# A minibinder against a Nudix hydrolase domain-containing protein

The target was a Nudix hydrolase domain-containing protein, modelled with this sequence: MTLTVDTSRGYVVCGRGCRHWGPYGAAGLLLRHGSRVLLQQRAPHVHHGGTWSLPGGALHQGETPRRGAHREASEELGGLPRIGHHAVHTSDHGGWAYHTVIADALKEFTPGRGDGEGSRADWFTPGQVVGLALHPDFADTWHQVAILIGGRR

The starting design was a helical minibinder of 89 residues: SEEEENAGLTEEEKIEKKRLDDFDANIYFLEDFFNYLKEKGLLSKKMKKKIKEMKDFLKKNKDKLTIKDLEEIYKGAWLMARKYVKENQ

Structure prediction before any mutation:
Amino acid sequence: MTLTVDTSRGYVVCGRGCRHWGPYGAAGLLLRHGSRVLLQQRAPHVHHGGTWSLPGGALHQGETPRRGAHREASEELGGLPRIGHHAVHTSDHGGWAYHTVIADALKEFTPGRGDGEGSRADWFTPGQVVGLALHPDFADTWHQVAILIGGRR
Amino acid sequence: SEEEENAGLTEEEKIEKKRLDDFDANIYFLEDFFNYLKEKGLLSKKMKKKIKEMKDFLKKNKDKLTIKDLEEIYKGAWLMARKYVKENQ
């Protein structure tokens, strides 16, 4: 075998009967700086194109939510500055989970474009988030993680 | 400093102090969120009244509420505002 096997692909059915991409769960990075959070807009030509959500994606086998969220966000944003971990919120569906990894950027940075697919990222206050065109899954779960933003140290 | 503030505290006291500190931080978060909704016109007149009632409730009952209570208040405000935004987009 000449290549590392990508274990993040495929669907799984959770304990509630729903299908999810990524047999080992998924993670997104909720990156904070001051009172703002970094969101990423999906490219206009993909499923839910033009909507905003967290950078992130499916986990590899054995990959922690923190490592997976960081890896996916770094790929999508063209690198990340130094960040500090704050918390992980887990939405457990039974046999599949989505993890929101909350972390702090030491300073506000301008996100790059990782692969040139037309997606973009920007910083928003939590109030500004309410007015965005949001990915449906993100819109449904935002209120569960947003209060954790207030628990800064 | 936090180290100085925690000196001599039991583990139970340290846990309670963190809980209160996190609670206070989230009160500021909620107040900022309410103010944003008002300033950006994301509230009907009826919704503005509800927000005022929520703010008055928080102020009166601060010592009796938990983080989970704050999450439920935020959820209600979030859903109310999202509905308004979708109806006006």
């Amino acid at each position: 075998m000449t290549l590392t096997v990508d274990t993040s692909r495929g669907y799984v059915v959770c304990g509630r009967g729903c299908r999810h991409w990524g047999p080992y769960g998924a993670a997104g990075l909720l990156l904070r700086h001051g009172s703002r959070v970094l969101l990423q807009q999906r490219a206009p030509h993909v499923h839910h194109g033009g909507t905003w959500s967290l950078p992130g994606g499916a986990l590899h086998q054995g990959e922690t939510p923190r490592r997976g969220a960081h890896r996916e966000a770094s790929e999508e944003l063209g690198g990340l500055p130094r960040i500090g971990h704050h918390a992980v919120h887990t939405s457990d569906h039974g046999g599949w989970a989505y993890h929101t990894v909350i972390a702090d950027a030491l300073k506000e940075f301008t996100p790059g474009r990782g692969d040139g697919e037309g997606s973009r990222a920007d910083w928003f206050t939590p109030g500004q988030v309410v007015g965005l065109a949001l990915h449906p899954d993100f819109a449904d779960t935002w209120h569960q993680v947003a209060i954790l933003i207030g628990g800064r140290r | 400093s936090e180290e100085e503030e925690n000196a001599g505290l039991t583990e139970e006291e340290k846990i309670e102090k963190k809980r209160l500190d996190d609670f206070d931080a989230n009160i500021y978060f909620l107040e900022d969120f309410f103010n944003y909704l008002k300033e950006k016109g994301l509230l009907s007149k009826k919704m503005k009244k509800k927000i005022k009632e929520m703010k008055d409730f928080l102020k009166k009952n601060k010592d009796k509420l938990t983080i989970k209570d704050l999450e439920e208040i935020y959820k209600g405000a979030w859903l109310m505002a999202r509905k308004y935004v979708k109806e006006n987009q």

The site lay mainly between target P126 and R153, where nonpolar side chains alternated with glycines and accessible backbone. Binder helices 2 and 4 faced it. Below, residue numbers above 89 belong to the target, and lower ones to the binder unless marked otherwise.

All structures and binding changes were computed predictions, unconfirmed by measurement. Each candidate was compared with its parent sequence, the best design at that point.

1. W to F at position 78, with V to W at position 85, was expected to weaken the complex. In helix 4, W78 had touched V129, V130, L134, W142 and H143 and hydrogen-bonded to the A139 backbone. Phenylalanine, smaller and without a ring NH, lost that bond and L134, while W85 still met G131. The losses suggested a cause, although neither substitution was tested alone.

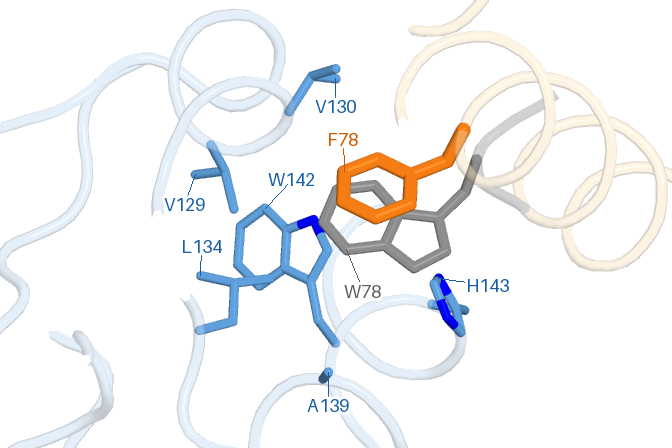
W to F at position 78, with the old side chain gray, the new one orange, and target V130, L134, A139 and W142 among the residues in blue. Each close-up shows one of several predicted models, with close polar atoms joined by dashes; only those that persist from model to model count as bonds in the text.

2. Introduced into the parent sequence, A to L at position 25 and A to I at position 81 severely impaired predicted binding. A25 in helix 2 had rested on G151, and A81 in helix 4 had grazed V130. The candidate could not be placed reliably, so crowding by the larger side chains remained a conjecture.

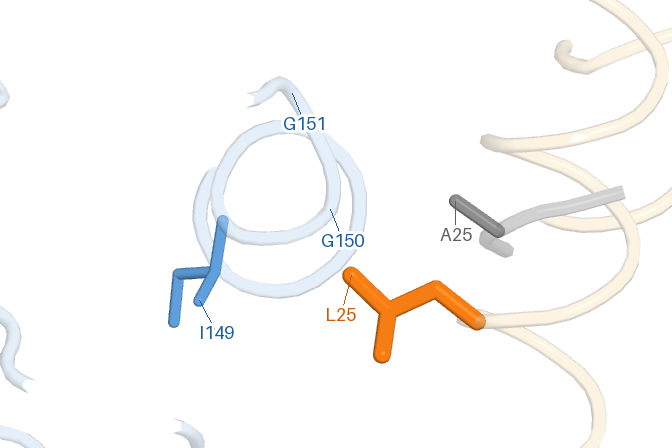
A to L at position 25, beside target I149, G150 and G151.

3. D to W at position 21, with F to A at position 33, amounted to a predicted loss for binding. In helix 2, W21 made new contacts with G151 and R152, but A33 scarcely reached G127 and V130, which the phenyl ring had covered. Packing gained at the edge apparently did not repay packing lost nearer the centre.

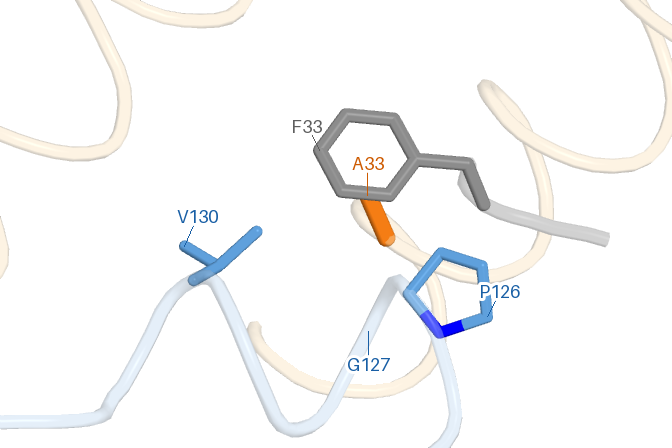
F to A at position 33, with target P126, G127 and V130.

4. E to P at position 71 and K to E at position 75 greatly weakened modelled binding. The original helix 4 residues had lain against I147 and H143, respectively, and no dependable arrangement emerged without them. Proline may have disturbed the helix, though the charge reversal could also have mattered.

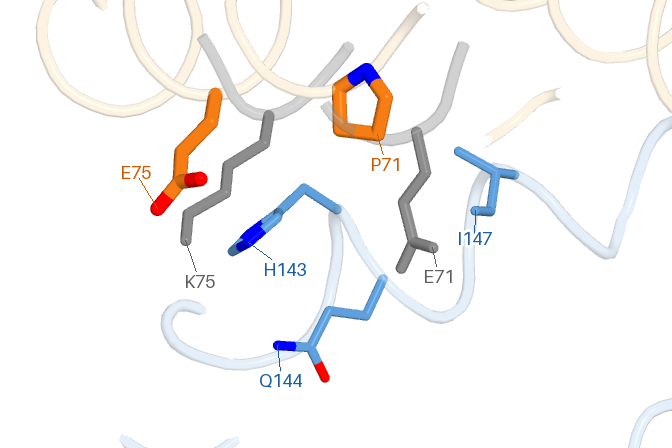
E to P at position 71 and K to E at position 75, near target H143, Q144 and I147.

5. A to S at position 25, with N to W at position 26, was expected to strengthen the complex greatly. The binder shifted, and position 25 exchanged its G151 contact for hydrogen bonds to the backbone of I147 and G150, partners suited to a small hydroxyl group. W26 only brushed I147, whereas asparagine had rested on I147 and G150. Elsewhere in helix 2, D22 reached I147, and Y28 met target S35 and P126. The gain may have reflected this whole rearrangement, and both substitutions were carried forward.

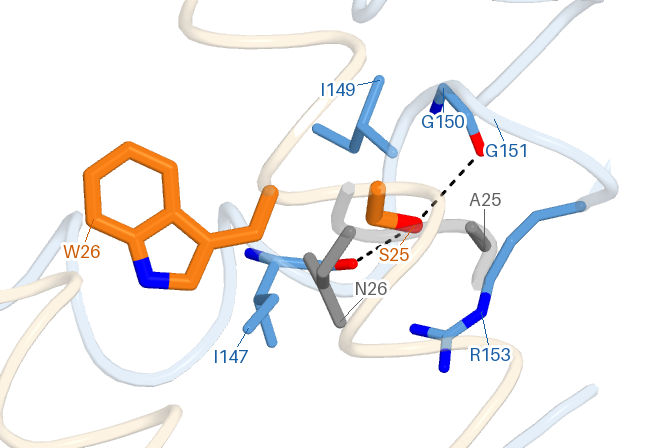
A to S at position 25 and N to W at position 26, near target I147, G150 and G151, with the old binder laid onto the new pose.

6. In the new parent sequence, S to A at position 25 and Y to F at position 36 sharply impaired predicted binding. The binder shifted again: A25 returned to G151 without the serine's hydrogen bonds, and Y28 left target S35 and P126. Further along helix 2, F36 kept G127 and Q128 but lost G131. Two hydroxyls disappeared together, so neither could take the blame alone.

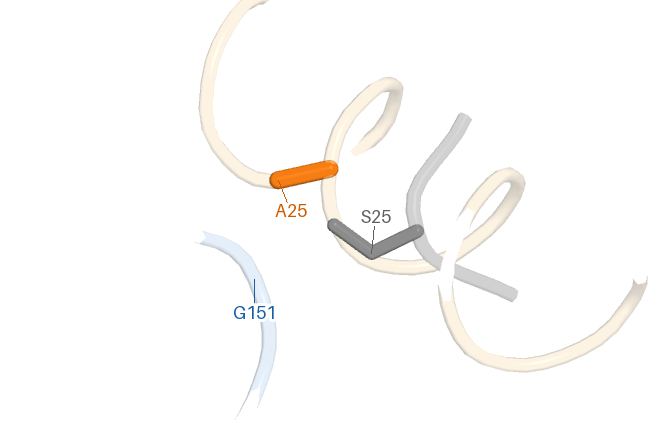
S to A at position 25, beside target G151, with the old binder laid onto the new pose.

7. F to I at position 33, with Y to L at position 74, represented a large predicted loss. F33 had covered V130, and Y74 in helix 4 had lain across A146 and I147. Their replacements made only glancing contacts, suggesting that these branched side chains lacked the reach of the rings.

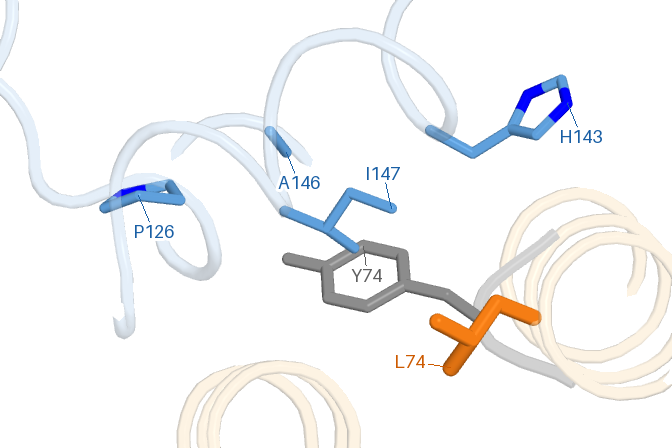
Y to L at position 74, with target H143, A146 and I147.

8. W to R at position 78 and R to I at position 82 greatly weakened modelled binding. W78 had occupied a largely nonpolar patch, while R82, a helical turn away, had hydrogen-bonded to the backbone of V130 and L132. No trustworthy placement was found. Burying a charge and removing a hydrogen-bond donor were both plausible costs.

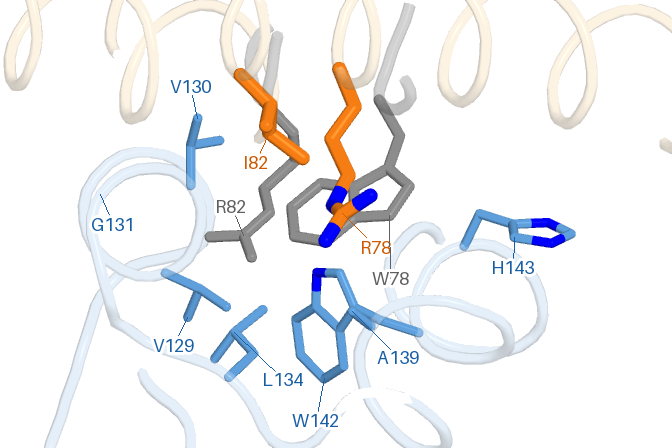
W to R at position 78 and R to I at position 82, laid onto the earlier pose near target V130, L134, A139 and W142.

9. D to Y at position 24, with Y to H at position 36, was expected to weaken the complex greatly. D24 had grazed G151, whereas Y24 found no lasting partner, and the smaller ring of H36 lost G131. The binder also moved, separating S25 from I147, so the damage seemed to extend beyond the substituted positions.

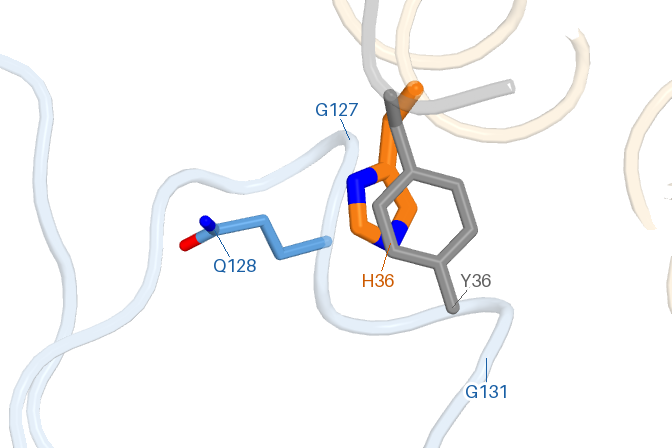
Y to H at position 36, with target G127, Q128 and G131.

10. Placed in the parent sequence, D to N at position 22 and W to N at position 26 improved predicted binding. Local contacts did not explain this, since position 22 still rested on I147 and position 26 still skimmed it. Near the binder's N terminus, however, E2 gained backbone hydrogen bonding with target H86 and contact with target A87. Both substitutions were kept.

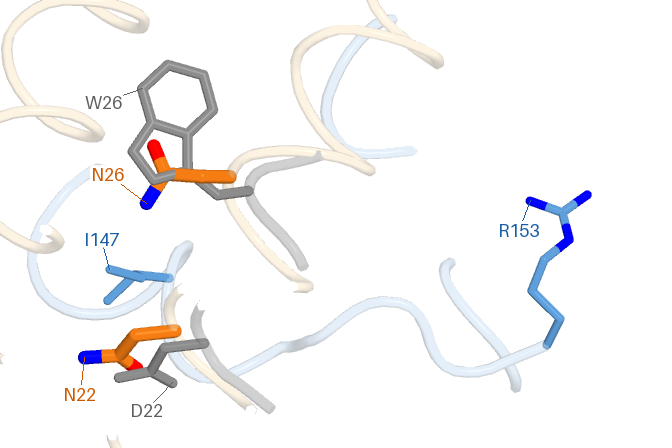
D to N at position 22 and W to N at position 26, with target I147 and R153.

11. Y to D at position 28, with L to Y at position 70, counted as a predicted loss. Y28 had hydrogen-bonded to target S35 and lain against it, P126 and G151. Aspartate traded these for a salt bridge with R153, probably a poor exchange. Position 70 in helix 4 remained at the fringe of I147.

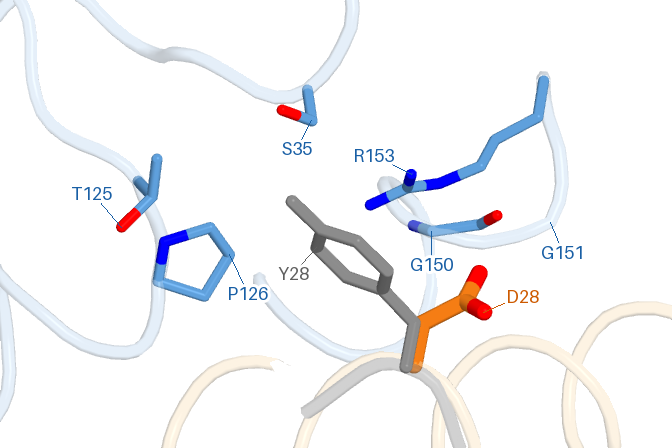
Y to D at position 28, with target S35, P126, G151 and R153.

12. S to A at position 25 and K to I at position 59 left modelled binding essentially unchanged. Alanine lost the backbone hydrogen bonds but stayed against I147 and G150, while position 59 in helix 3 had no steady partner either way. In this background, a compact fit seemed to matter more than the hydroxyl. The parent sequence was retained.

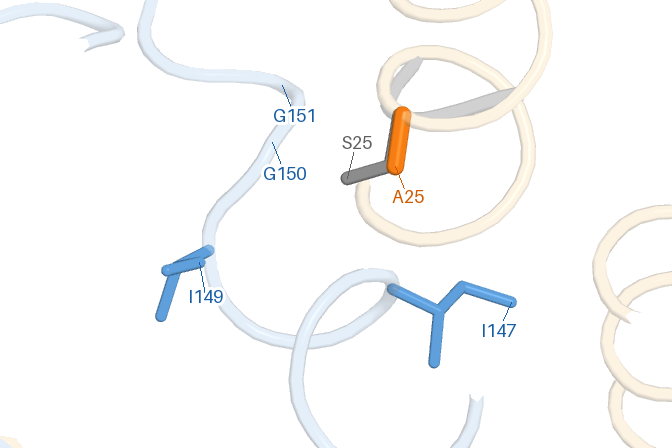
S to A at position 25, with target I147, G150 and G151.

13. S to T at position 25, with R to K at position 82, was expected to weaken the complex. Threonine bonded to the backbone of G151 instead of I147 and G150. Lysine preserved the bonds to V130 and L132 but lost L134, and E2 left target A87. Either the added methyl or the loss of arginine's flat guanidinium group could have spoiled the fit.

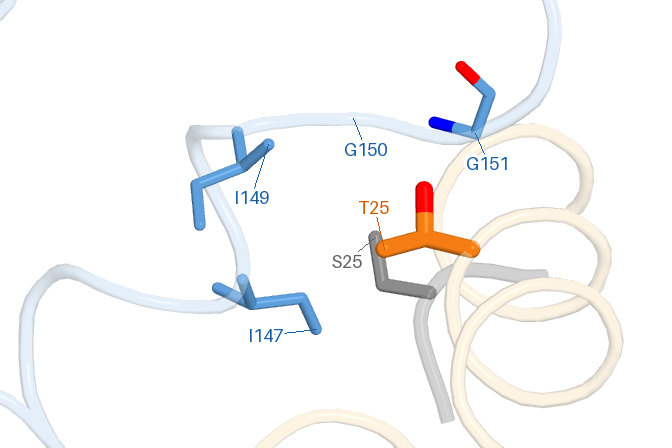
S to T at position 25, with target I147, G150 and G151.

14. Applied to the parent sequence, S to T at position 1 and Y to I at position 74 severely impaired predicted binding. The terminal S1 had rested on target H86, which threonine only brushed. I74 kept A146 and I147 but lost H143, again suggesting that tyrosine spanned this target helix better.

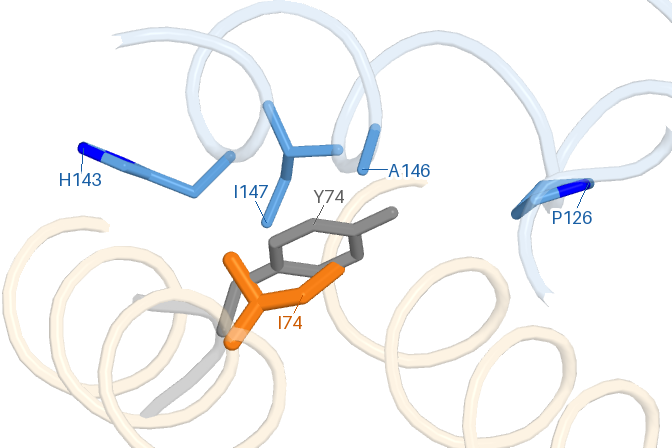
Y to I at position 74, with target H143, A146 and I147.

15. Y to F at position 36, with R to E at position 82, was a loss for computed binding. F36 retained the tyrosine's contacts. Glutamate, unable to donate hydrogen bonds to backbone carbonyls, lost those to V130 and L132 along with the L134 contact. This made position 82 the likelier cause, although the contacts of E2 also changed.

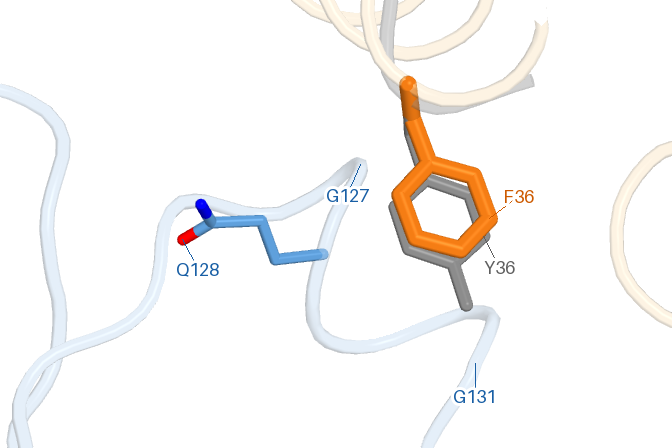
Y to F at position 36, with target G127, Q128 and G131.

16. E to F at position 71 and Y to V at position 74 greatly weakened predicted binding. F71 met Q144, where glutamate had only grazed I147, but V74 lost H143 and A146 and held just I147. E2 also lost its backbone bonds with target H86. The new ring apparently could not compensate.

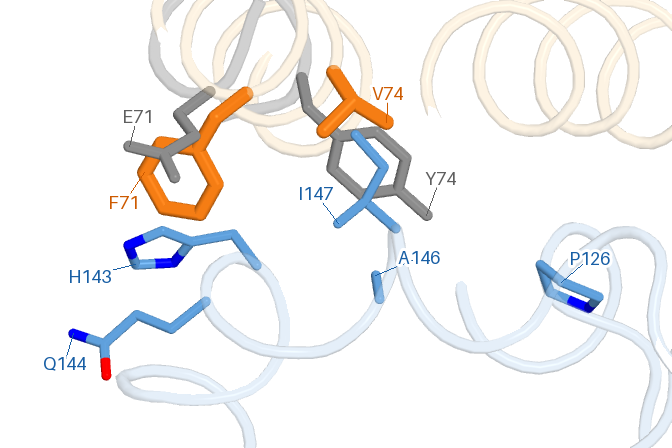
Y to V at position 74 and E to F at position 71, with target H143, Q144, A146 and I147.

The best design was candidate 10, predicted to bind far better than the start. Its net substitutions were D to N at position 22 and A to S at position 25, since position 26 had returned to asparagine. Its sequence was: SEEEENAGLTEEEKIEKKRLDNFDSNIYFLEDFFNYLKEKGLLSKKMKKKIKEMKDFLKKNKDKLTIKDLEEIYKGAWLMARKYVKENQ

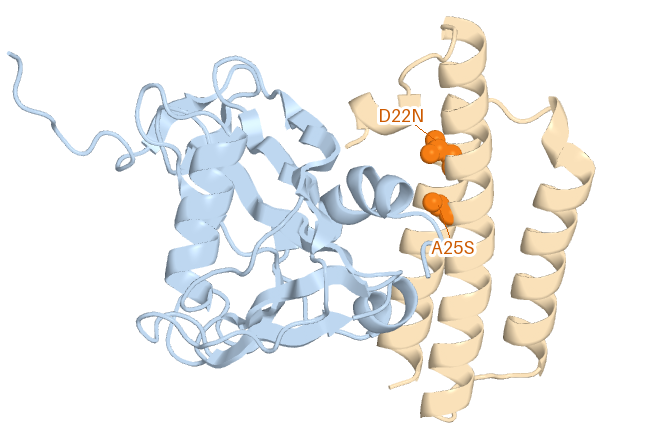
The final complex, with the target pale blue, the binder pale orange, and side chains that differ from the start as orange spheres.

The predictions favored aromatic packing combined with hydrogen bonds to the target backbone, although paired substitutions left individual contributions uncertain. On helix 4, they preferred Y74 across H143, A146 and I147, W78 in the patch around V130 and W142, and R82 at the backbone of V130 and L132. On helix 2, they preferred a small residue at position 25 against I147 and G150, with the rings of Y28, F29, F33 and Y36 along the stretch from P126 to G131. Asparagines at positions 22 and 26 were favored as a pair, accompanied by N-terminal contact with target H86. Disfavored candidates included those that shrank the interface rings, enlarged position 25 beyond serine, replaced R82, placed a charge at position 28 or 78, or put proline into helix 4.